Engineer: The target is a polyketide cyclase from unclassified Chloroflexota.

Target sequence: MAKVQLRKIVKAPIEKVVEYFGNSEQYLGTQSDPGVSRKIISRKENEMIVEEERDAGRRRLKTTQRIVLRLPHRVETEVIDGLAKGSKSTTSFEAVPEGTSVTYTTDVKFGGMAGKVLGRLGKPLLKKMMEEEMEAAAEKARKYLEGEQ

Starting minibinder: MSRREMLRRAREAVREFRRMLESGEASEESLDQQYEYVERLERYLERHDGPEYAELKRLARRYLERYRAR

The two are predicted to dock like this:
Amino acid sequence: MAKVQLRKIVKAPIEKVVEYFGNSEQYLGTQSDPGVSRKIISRKENEMIVEEERDAGRRRLKTTQRIVLRLPHRVETEVIDGLAKGSKSTTSFEAVPEGTSVTYTTDVKFGGMAGKVLGRLGKPLLKKMMEEEMEAAAEKARKYLEGEQ
Amino acid sequence: MSRREMLRRAREAVREFRRMLESGEASEESLDQQYEYVERLERYLERHDGPEYAELKRLARRYLERYRAR
């Protein structure tokens, strides 16, 4: 289990920030990774089910995520099937004098035999890698939101 | 965590992936999870400069390709 939290100030009005993160197709499109495909398999007013597939040659590694919109306050995501099932994240928004404070929180679960393989030695590295990934993703969102101003 | 300690842990993760691929004893779930971990690690190593990062990235990529060819 690895928990990471990051806070960024985005120099944009909270309404614009909330619109960006609340539009899951647009947000997910700006966060695309090579070799990863995402498909919305269910959509309701405030909930989406997204299937993510990573091409691993002869295997396709799938995860299923549930995204819950609790706008204007936050977006919640949970991995409900696949590797890291039970992992949760939240992106929260607060208006501040400088613009919008965005808080990213992620709690990654690695269970079963795979959890044993990661062990004591693997968790600190995983946390470090997750921190850098979250920084990169948050910076990408900040640049997009501030560049569109 | 220091750069030296991070590299040591990264090397061990890649070696463990190799051992899992070569032995065939790991469950498919364990191997899939180690693959995803090493793939994430390869991207991390790519973002850093230095001969130690470059060497380990090449090793990680080798075993990732081996997994994909199974």

Analyst: All structures and binding effects here are inferred by computation, not observed.

Engineer: What does the binder substitution Ala69Leu do to predicted affinity for the target?

Analyst: Nothing meaningful; predicted affinity holds steady. At the end of the binder's third helix, Ala69 only grazes the target's Arg58. Leu69 gains a backbone hydrogen bond to that residue, but its larger side chain finds no real packing. The starting design remains the template, the best design so far, on which the next trial builds.

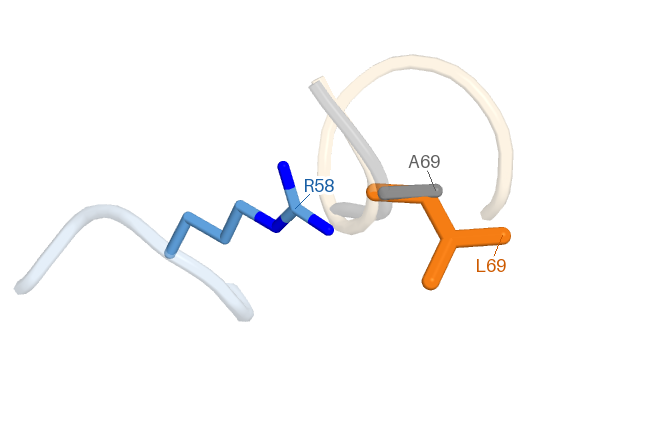
Ala69Leu near the target's Arg58, with the old side chain gray, the new one orange and target residues blue. Dashes in these pictures mark polar contacts in a single prediction; the text goes by what most predictions agree on, which may be fewer bonds.

Engineer: Is Asp32Trp likely to gain or lose affinity?

Analyst: Likely to lose it, so Asp32 stays. From the second helix, the aspartate forms a salt bridge with the target's Arg59 and lies against Leu61 and Leu83. Tryptophan reaches the target's Ala56, hydrogen-bonding to its backbone, but gives up the bridge and Leu83. Arg59 also switches partners, from the binder's Glu28 to Glu29. A small acid probably suits this spot better than a bulky ring.

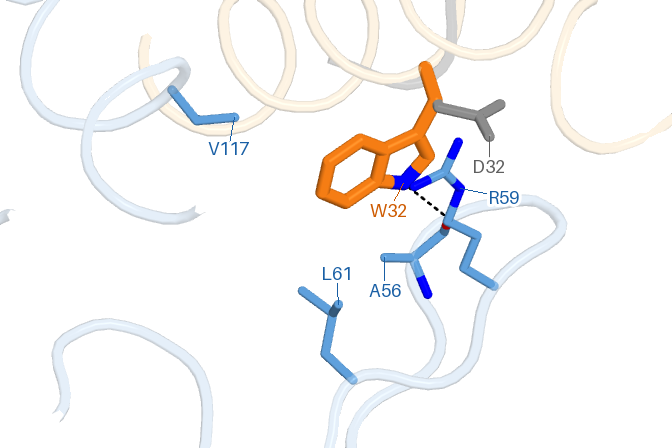
Asp32Trp with the target's Ala56, Arg59, Leu61 and Val117, the old binder laid onto the new pose.

Engineer: What verdict would you give Glu16Ala?

Analyst: Neutral; modelled binding is flat. Glu16, in the first helix, merely brushes the target's Val117, and alanine brushes Leu121 instead. There seems little to lose here, and the template is unchanged.

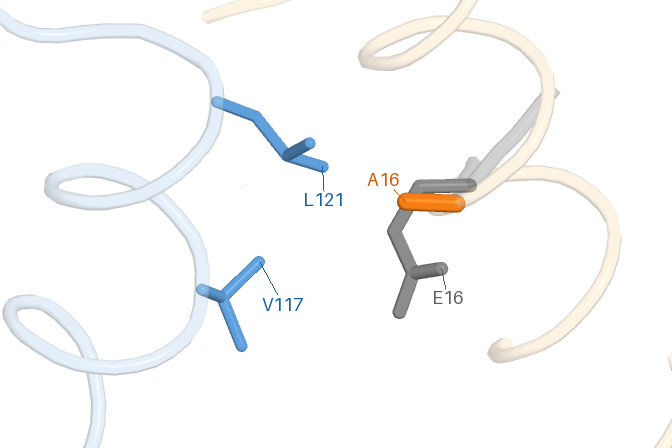
Glu16Ala beside the target's Val117 and Leu121.

Engineer: Does Glu28Asn enhance binding?

Analyst: No, predicted binding is essentially unaltered, and Glu28 stays. This second-helix glutamate forms a salt bridge with the target's Arg59, whereas asparagine makes no lasting contact. The bridge appears dispensable, perhaps because the binder's Asp32 pairs with the same arginine.

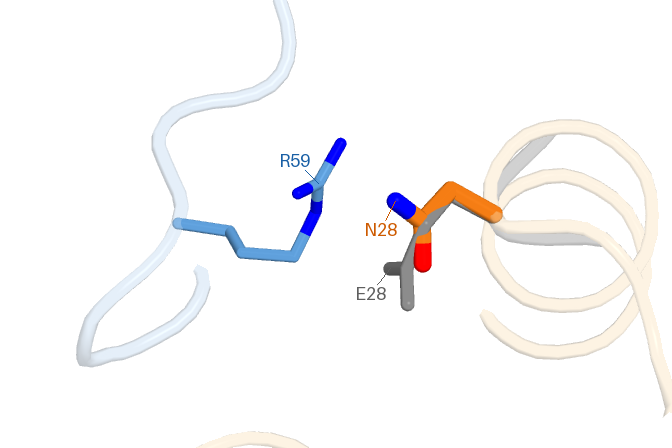
Glu28Asn and the target's Arg59.

Engineer: With Ser30Asp, does the binder become less sticky toward the target?

Analyst: No, it is predicted to be about equally sticky. Ser30, in the second helix, skims the target's Met113 and Ala114. Aspartate settles against Ala114, but that nonpolar residue offers its charge no partner. The template keeps serine.

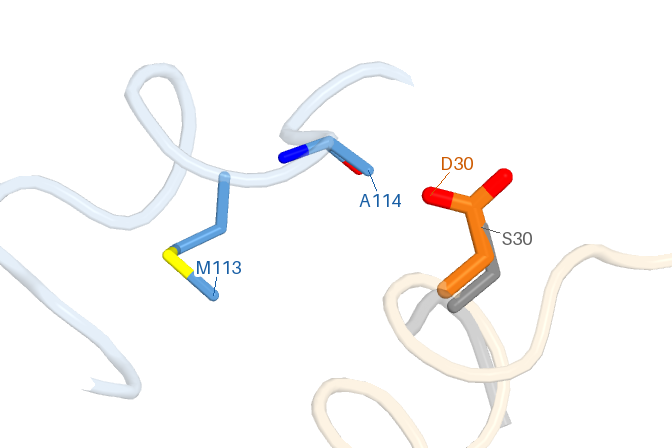
Ser30Asp next to the target's Met113 and Ala114.

Engineer: Evaluate the effect of Met6Ile on affinity.

Analyst: Predicted affinity increases, and Ile6 enters the template. In the first helix, Met6 rests on the target's Leu125, while isoleucine rests on Lys128. A shorter, less flexible hydrophobic side chain may fit more readily here, though the exchange of contacts alone doesn't explain the gain.

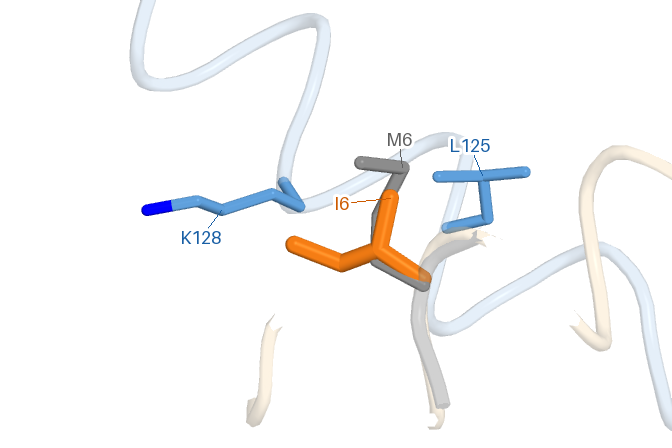
Met6Ile with the target's Leu125 and Lys128.

Engineer: What does Arg68Lys do to affinity?

Analyst: Nothing meaningful in the predictions, so Arg68 stays. Both side chains lie against the target's Ala56 and Gly57 from the third helix. Arginine's backbone hydrogen bond to the target's Arg58 disappears, while the binder's Glu39 gains packing against the target's Arg54. Either long, basic residue seems to serve.

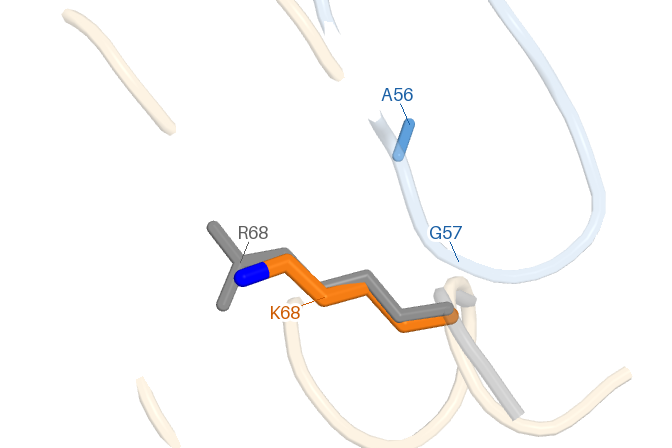
Arg68Lys beside the target's Ala56 and Gly57.

Engineer: Would you expect Tyr44Phe to gain or lose affinity?

Analyst: It is likely to gain, and Phe44 is carried forward. Tyr44, in the second helix, sits against the target's Lys128, Met129 and Glu132. Phenylalanine keeps those contacts and adds Leu125, and the binder's Gln33 gains contact with the target's Leu83. The hydroxyl had no evident hydrogen-bonding partner on the target, so removing it plausibly lets the ring settle into nonpolar surroundings.

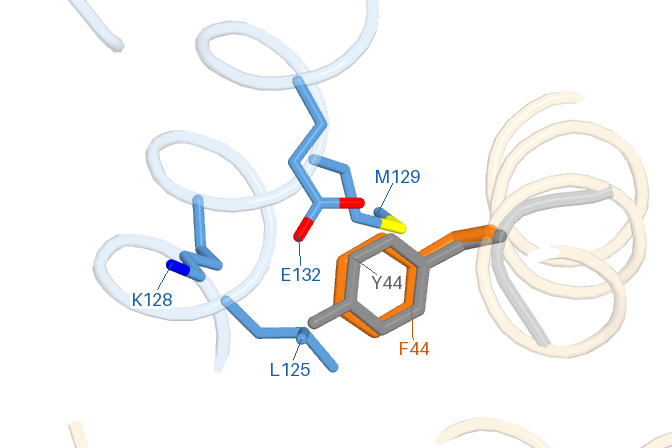
Tyr44Phe among the target's Leu125, Lys128, Met129 and Glu132.

Engineer: What is your verdict on Glu16Met?

Analyst: Neutral; computed binding is flat. Like alanine earlier, methionine trades a glancing contact with the target's Val117 for one with Leu121. The binder's Tyr37 also gains packing against the target's Gly122, with no evident benefit. Position 16 seems too peripheral for a hydrophobic side chain to help, and it remains glutamate.

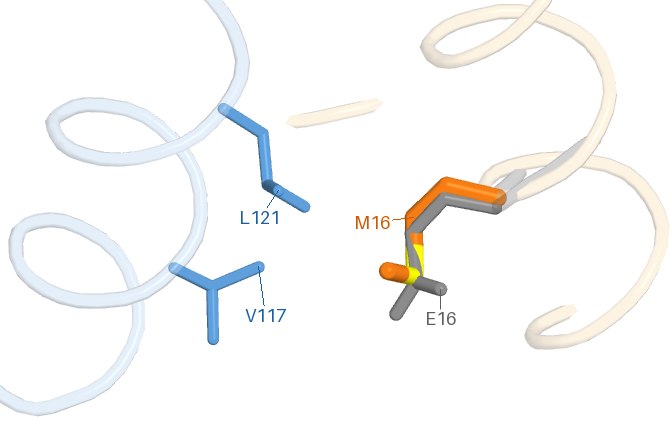
Glu16Met near the target's Val117 and Leu121.

Engineer: Does Gln33Met enhance binding?

Analyst: Yes, it is predicted to, and Met33 joins the template. Gln33, in the second helix, touches the target's Leu83 and Ala114 and hydrogen-bonds to the backbone of Gly111. Methionine lies instead across Met113, Ala114 and Val117, a greasy patch that probably suits it better than an amide. The binder's Glu12, Glu29 and Gln34 also come to rest on the target's Leu121, Met113 and Val117, respectively. Together these gains apparently outweigh the loss of glutamine's hydrogen bond, the Glu28 salt bridge, and the binder's Tyr37 links to the target's Leu126 and Gly122 backbone.

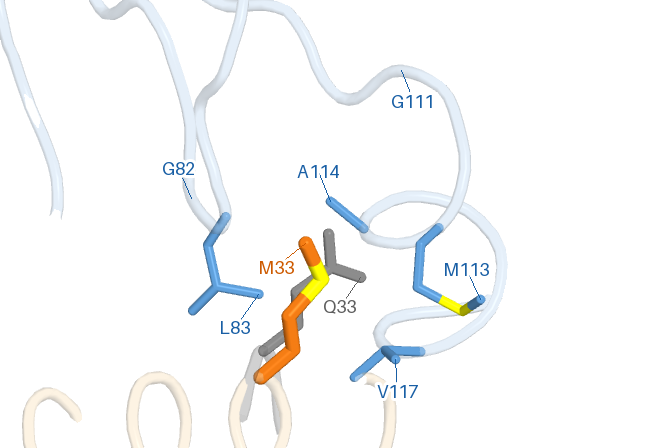
Gln33Met with the target's Leu83, Gly111, Met113, Ala114 and Val117.

Engineer: Does Tyr37Trp make the binder less sticky?

Analyst: Yes, less sticky in the model, so Tyr37 stays. From the middle of the second helix, tyrosine fits among the target's Leu83, Leu118, Gly122 and Met129. Tryptophan loses Leu83 but adds Leu125 and Leu126. Touching more of the target doesn't guarantee a better fit, and the larger ring may sit less comfortably here.

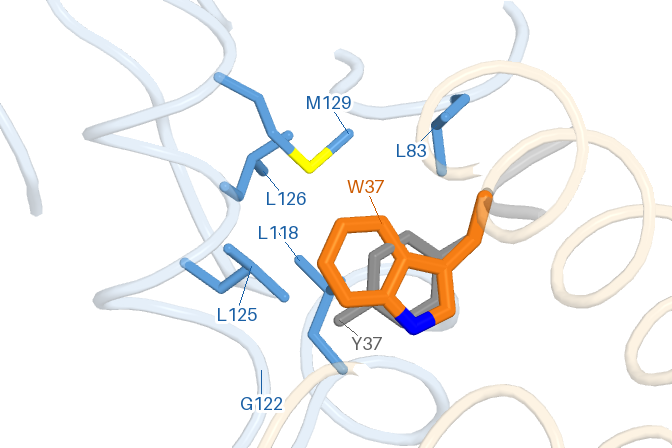
Tyr37Trp among the target's Leu83, Leu118, Gly122, Leu125, Leu126 and Met129.

Engineer: How does Arg9Phe affect affinity?

Analyst: Predicted affinity decreases sharply, and the substitution is dropped. Arg9, in the first helix, runs along the target's Leu121, Pro124 and Leu125 and hydrogen-bonds to the Leu121 backbone. Phenylalanine keeps the leucine contacts but loses Pro124 and the hydrogen bond. The site seems to favor arginine's combination of a nonpolar stalk and a hydrogen-bonding tip.

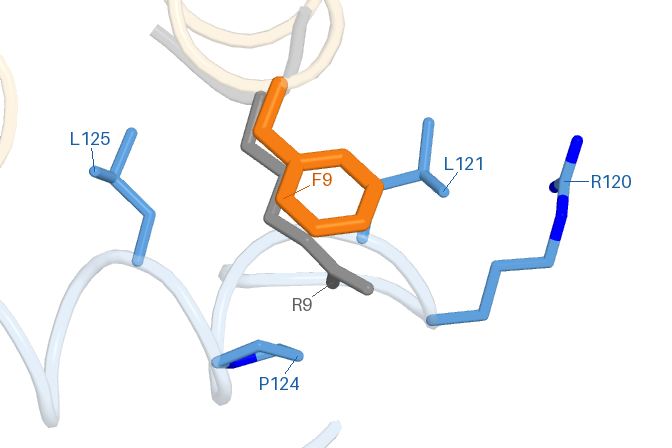
Arg9Phe against the target's Leu121, Pro124 and Leu125.

Engineer: What does Glu36Leu do to affinity?

Analyst: Predicted affinity holds about steady, so Glu36 remains. This second-helix residue touches the target's Leu83, and leucine adds Leu61. However, the binder's Met33 shifts from the target's Met113 toward Leu83 and Phe110, and the binder's Arg9 loses packing on the target's Leu121. The gains and losses may simply cancel.

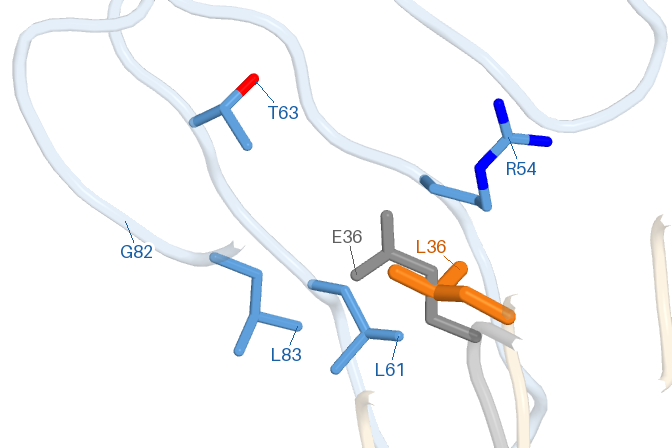
Glu36Leu with the target's Leu61 and Leu83.

Engineer: Is Arg8Ala likely to gain or lose affinity?

Analyst: Likely to lose it, and Arg8 is retained. In the first helix, arginine only just reaches the target's Leu121, and alanine has no stable contact. Farther off, the binder's Tyr37 leaves the target's Leu83 and gains a hydrogen bond to the Gly122 backbone. These small changes don't clearly explain the decline.

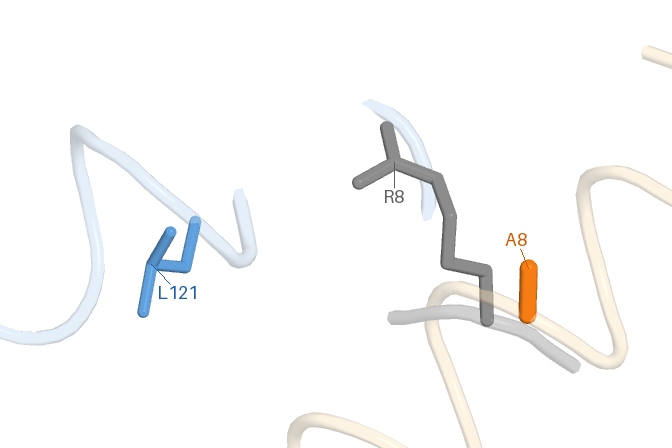
Arg8Ala near the target's Leu121.

Engineer: What verdict does Leu41Tyr get?

Analyst: Strongly unfavorable; predicted binding falls a long way, so Leu41 stays. This second-helix leucine rests against the target's Met129. With tyrosine, no reliable bound arrangement emerges, so its contacts are uncertain. A larger ring with a polar tip may not fit this nonpolar spot.

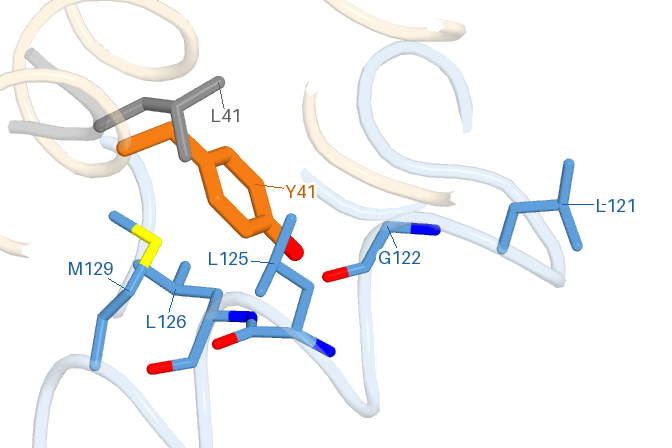
Leu41Tyr laid onto the earlier design's pose, with the target's Leu125, Leu126 and Met129.

Engineer: Does Arg70Gln enhance binding?

Analyst: No, it reduces predicted binding, and the template keeps Arg70. At the binder's C-terminus, arginine makes a backbone hydrogen bond to the target's Arg58, which glutamine hardly reaches. The binder's Arg9 and Tyr37 also lose packing on the target's Leu121 and Leu83, respectively. Glutamine has the same backbone atoms, so the effect is probably indirect, perhaps through the position of the tail.

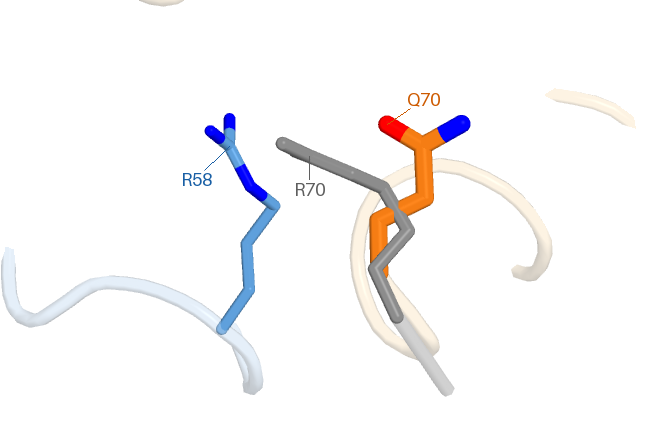
Arg70Gln and the target's Arg58.

Engineer: With Tyr67Trp, does the binder become less sticky?

Analyst: Yes, it is predicted to be much less sticky, so Tyr67 stays. From the third helix, tyrosine lies against the target's Ala56 and Arg59 and hydrogen-bonds to Arg59. Tryptophan keeps the packing but not the bond, and the binder's Met33 slips from the target's Met113 to Leu83. Unlike at position 44, the hydroxyl probably matters here, though added bulk could also contribute.

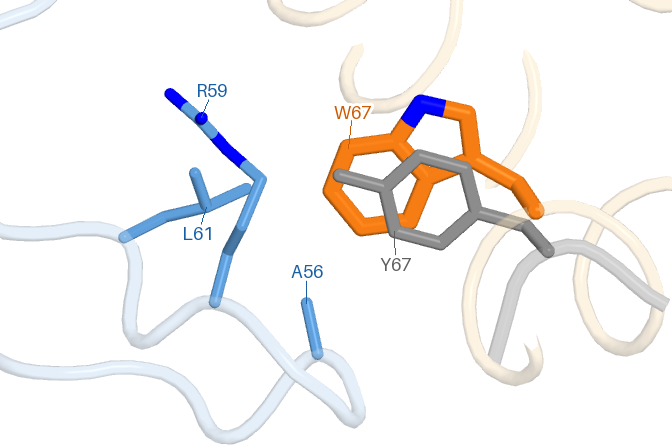
Tyr67Trp with the target's Ala56, Arg59 and Leu61.

Engineer: Evaluate the effect of Arg40His on affinity.

Analyst: Modelled affinity decreases steeply, and Arg40 is kept. This second-helix arginine lies against the target's Leu126 and forms a salt bridge with Glu133. Histidine, shorter and mostly uncharged, still touches and hydrogen-bonds to Glu133 but loses the bridge and Leu126. The binder's Arg9 and Glu12 also lose packing on the target's Leu121. Both reach and positive charge appear to count.

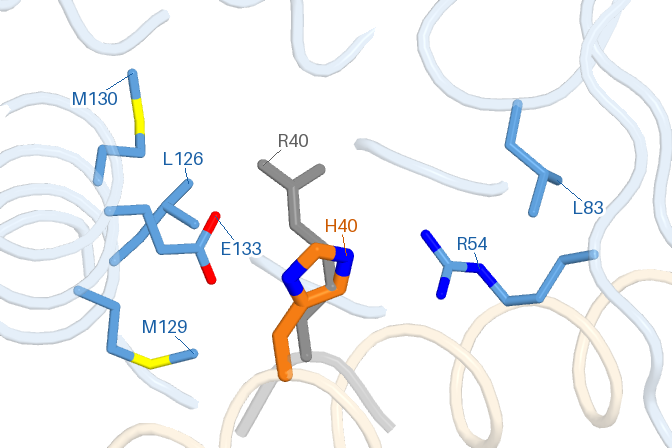
Arg40His with the target's Leu126 and Glu133.

Engineer: Which design is best overall?

Analyst: The one carrying Met6Ile + Tyr44Phe + Gln33Met. It is predicted to bind far better than the starting design, with a confidently modelled interface.

Final sequence: MSRREILRRAREAVREFRRMLESGEASEESLDMQYEYVERLERFLERHDGPEYAELKRLARRYLERYRAR

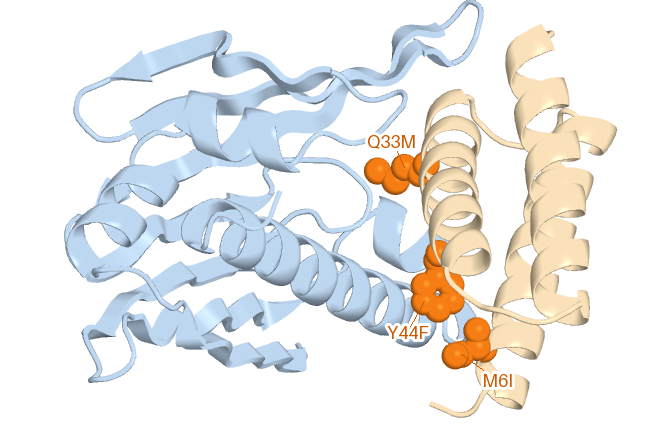
The final complex, with the target pale blue, the binder pale orange and side chains that differ from the start as orange spheres.

Engineer: What does this target want from a binder?

Analyst: The predictions favor well-fitted packing against the target's helical surface from Met113 to Met129, supplied largely by the binder's second helix. That means a flexible hydrophobe like methionine at 33, tyrosine at 37, a compact leucine at 41 and a plain phenyl ring at 44. In the first helix, isoleucine is favored at 6, although its contact doesn't persist in the final model.

Around that packing, they favor polar binder residues with specific partners on the target: Arg9 with the Leu121 backbone, Arg40 with Glu133, and Asp32 and Tyr67 with Arg59. Arg8 and Arg70 are also worth keeping, for less clear reasons. Positions 16, 28, 30, 36, 68 and 69 tolerate the substitutions tried without benefiting.

The predictions disfavor larger aromatic side chains at 32, 37, 41 and 67, and replacements at 9 or 40 that give up arginine's reach and polar interactions.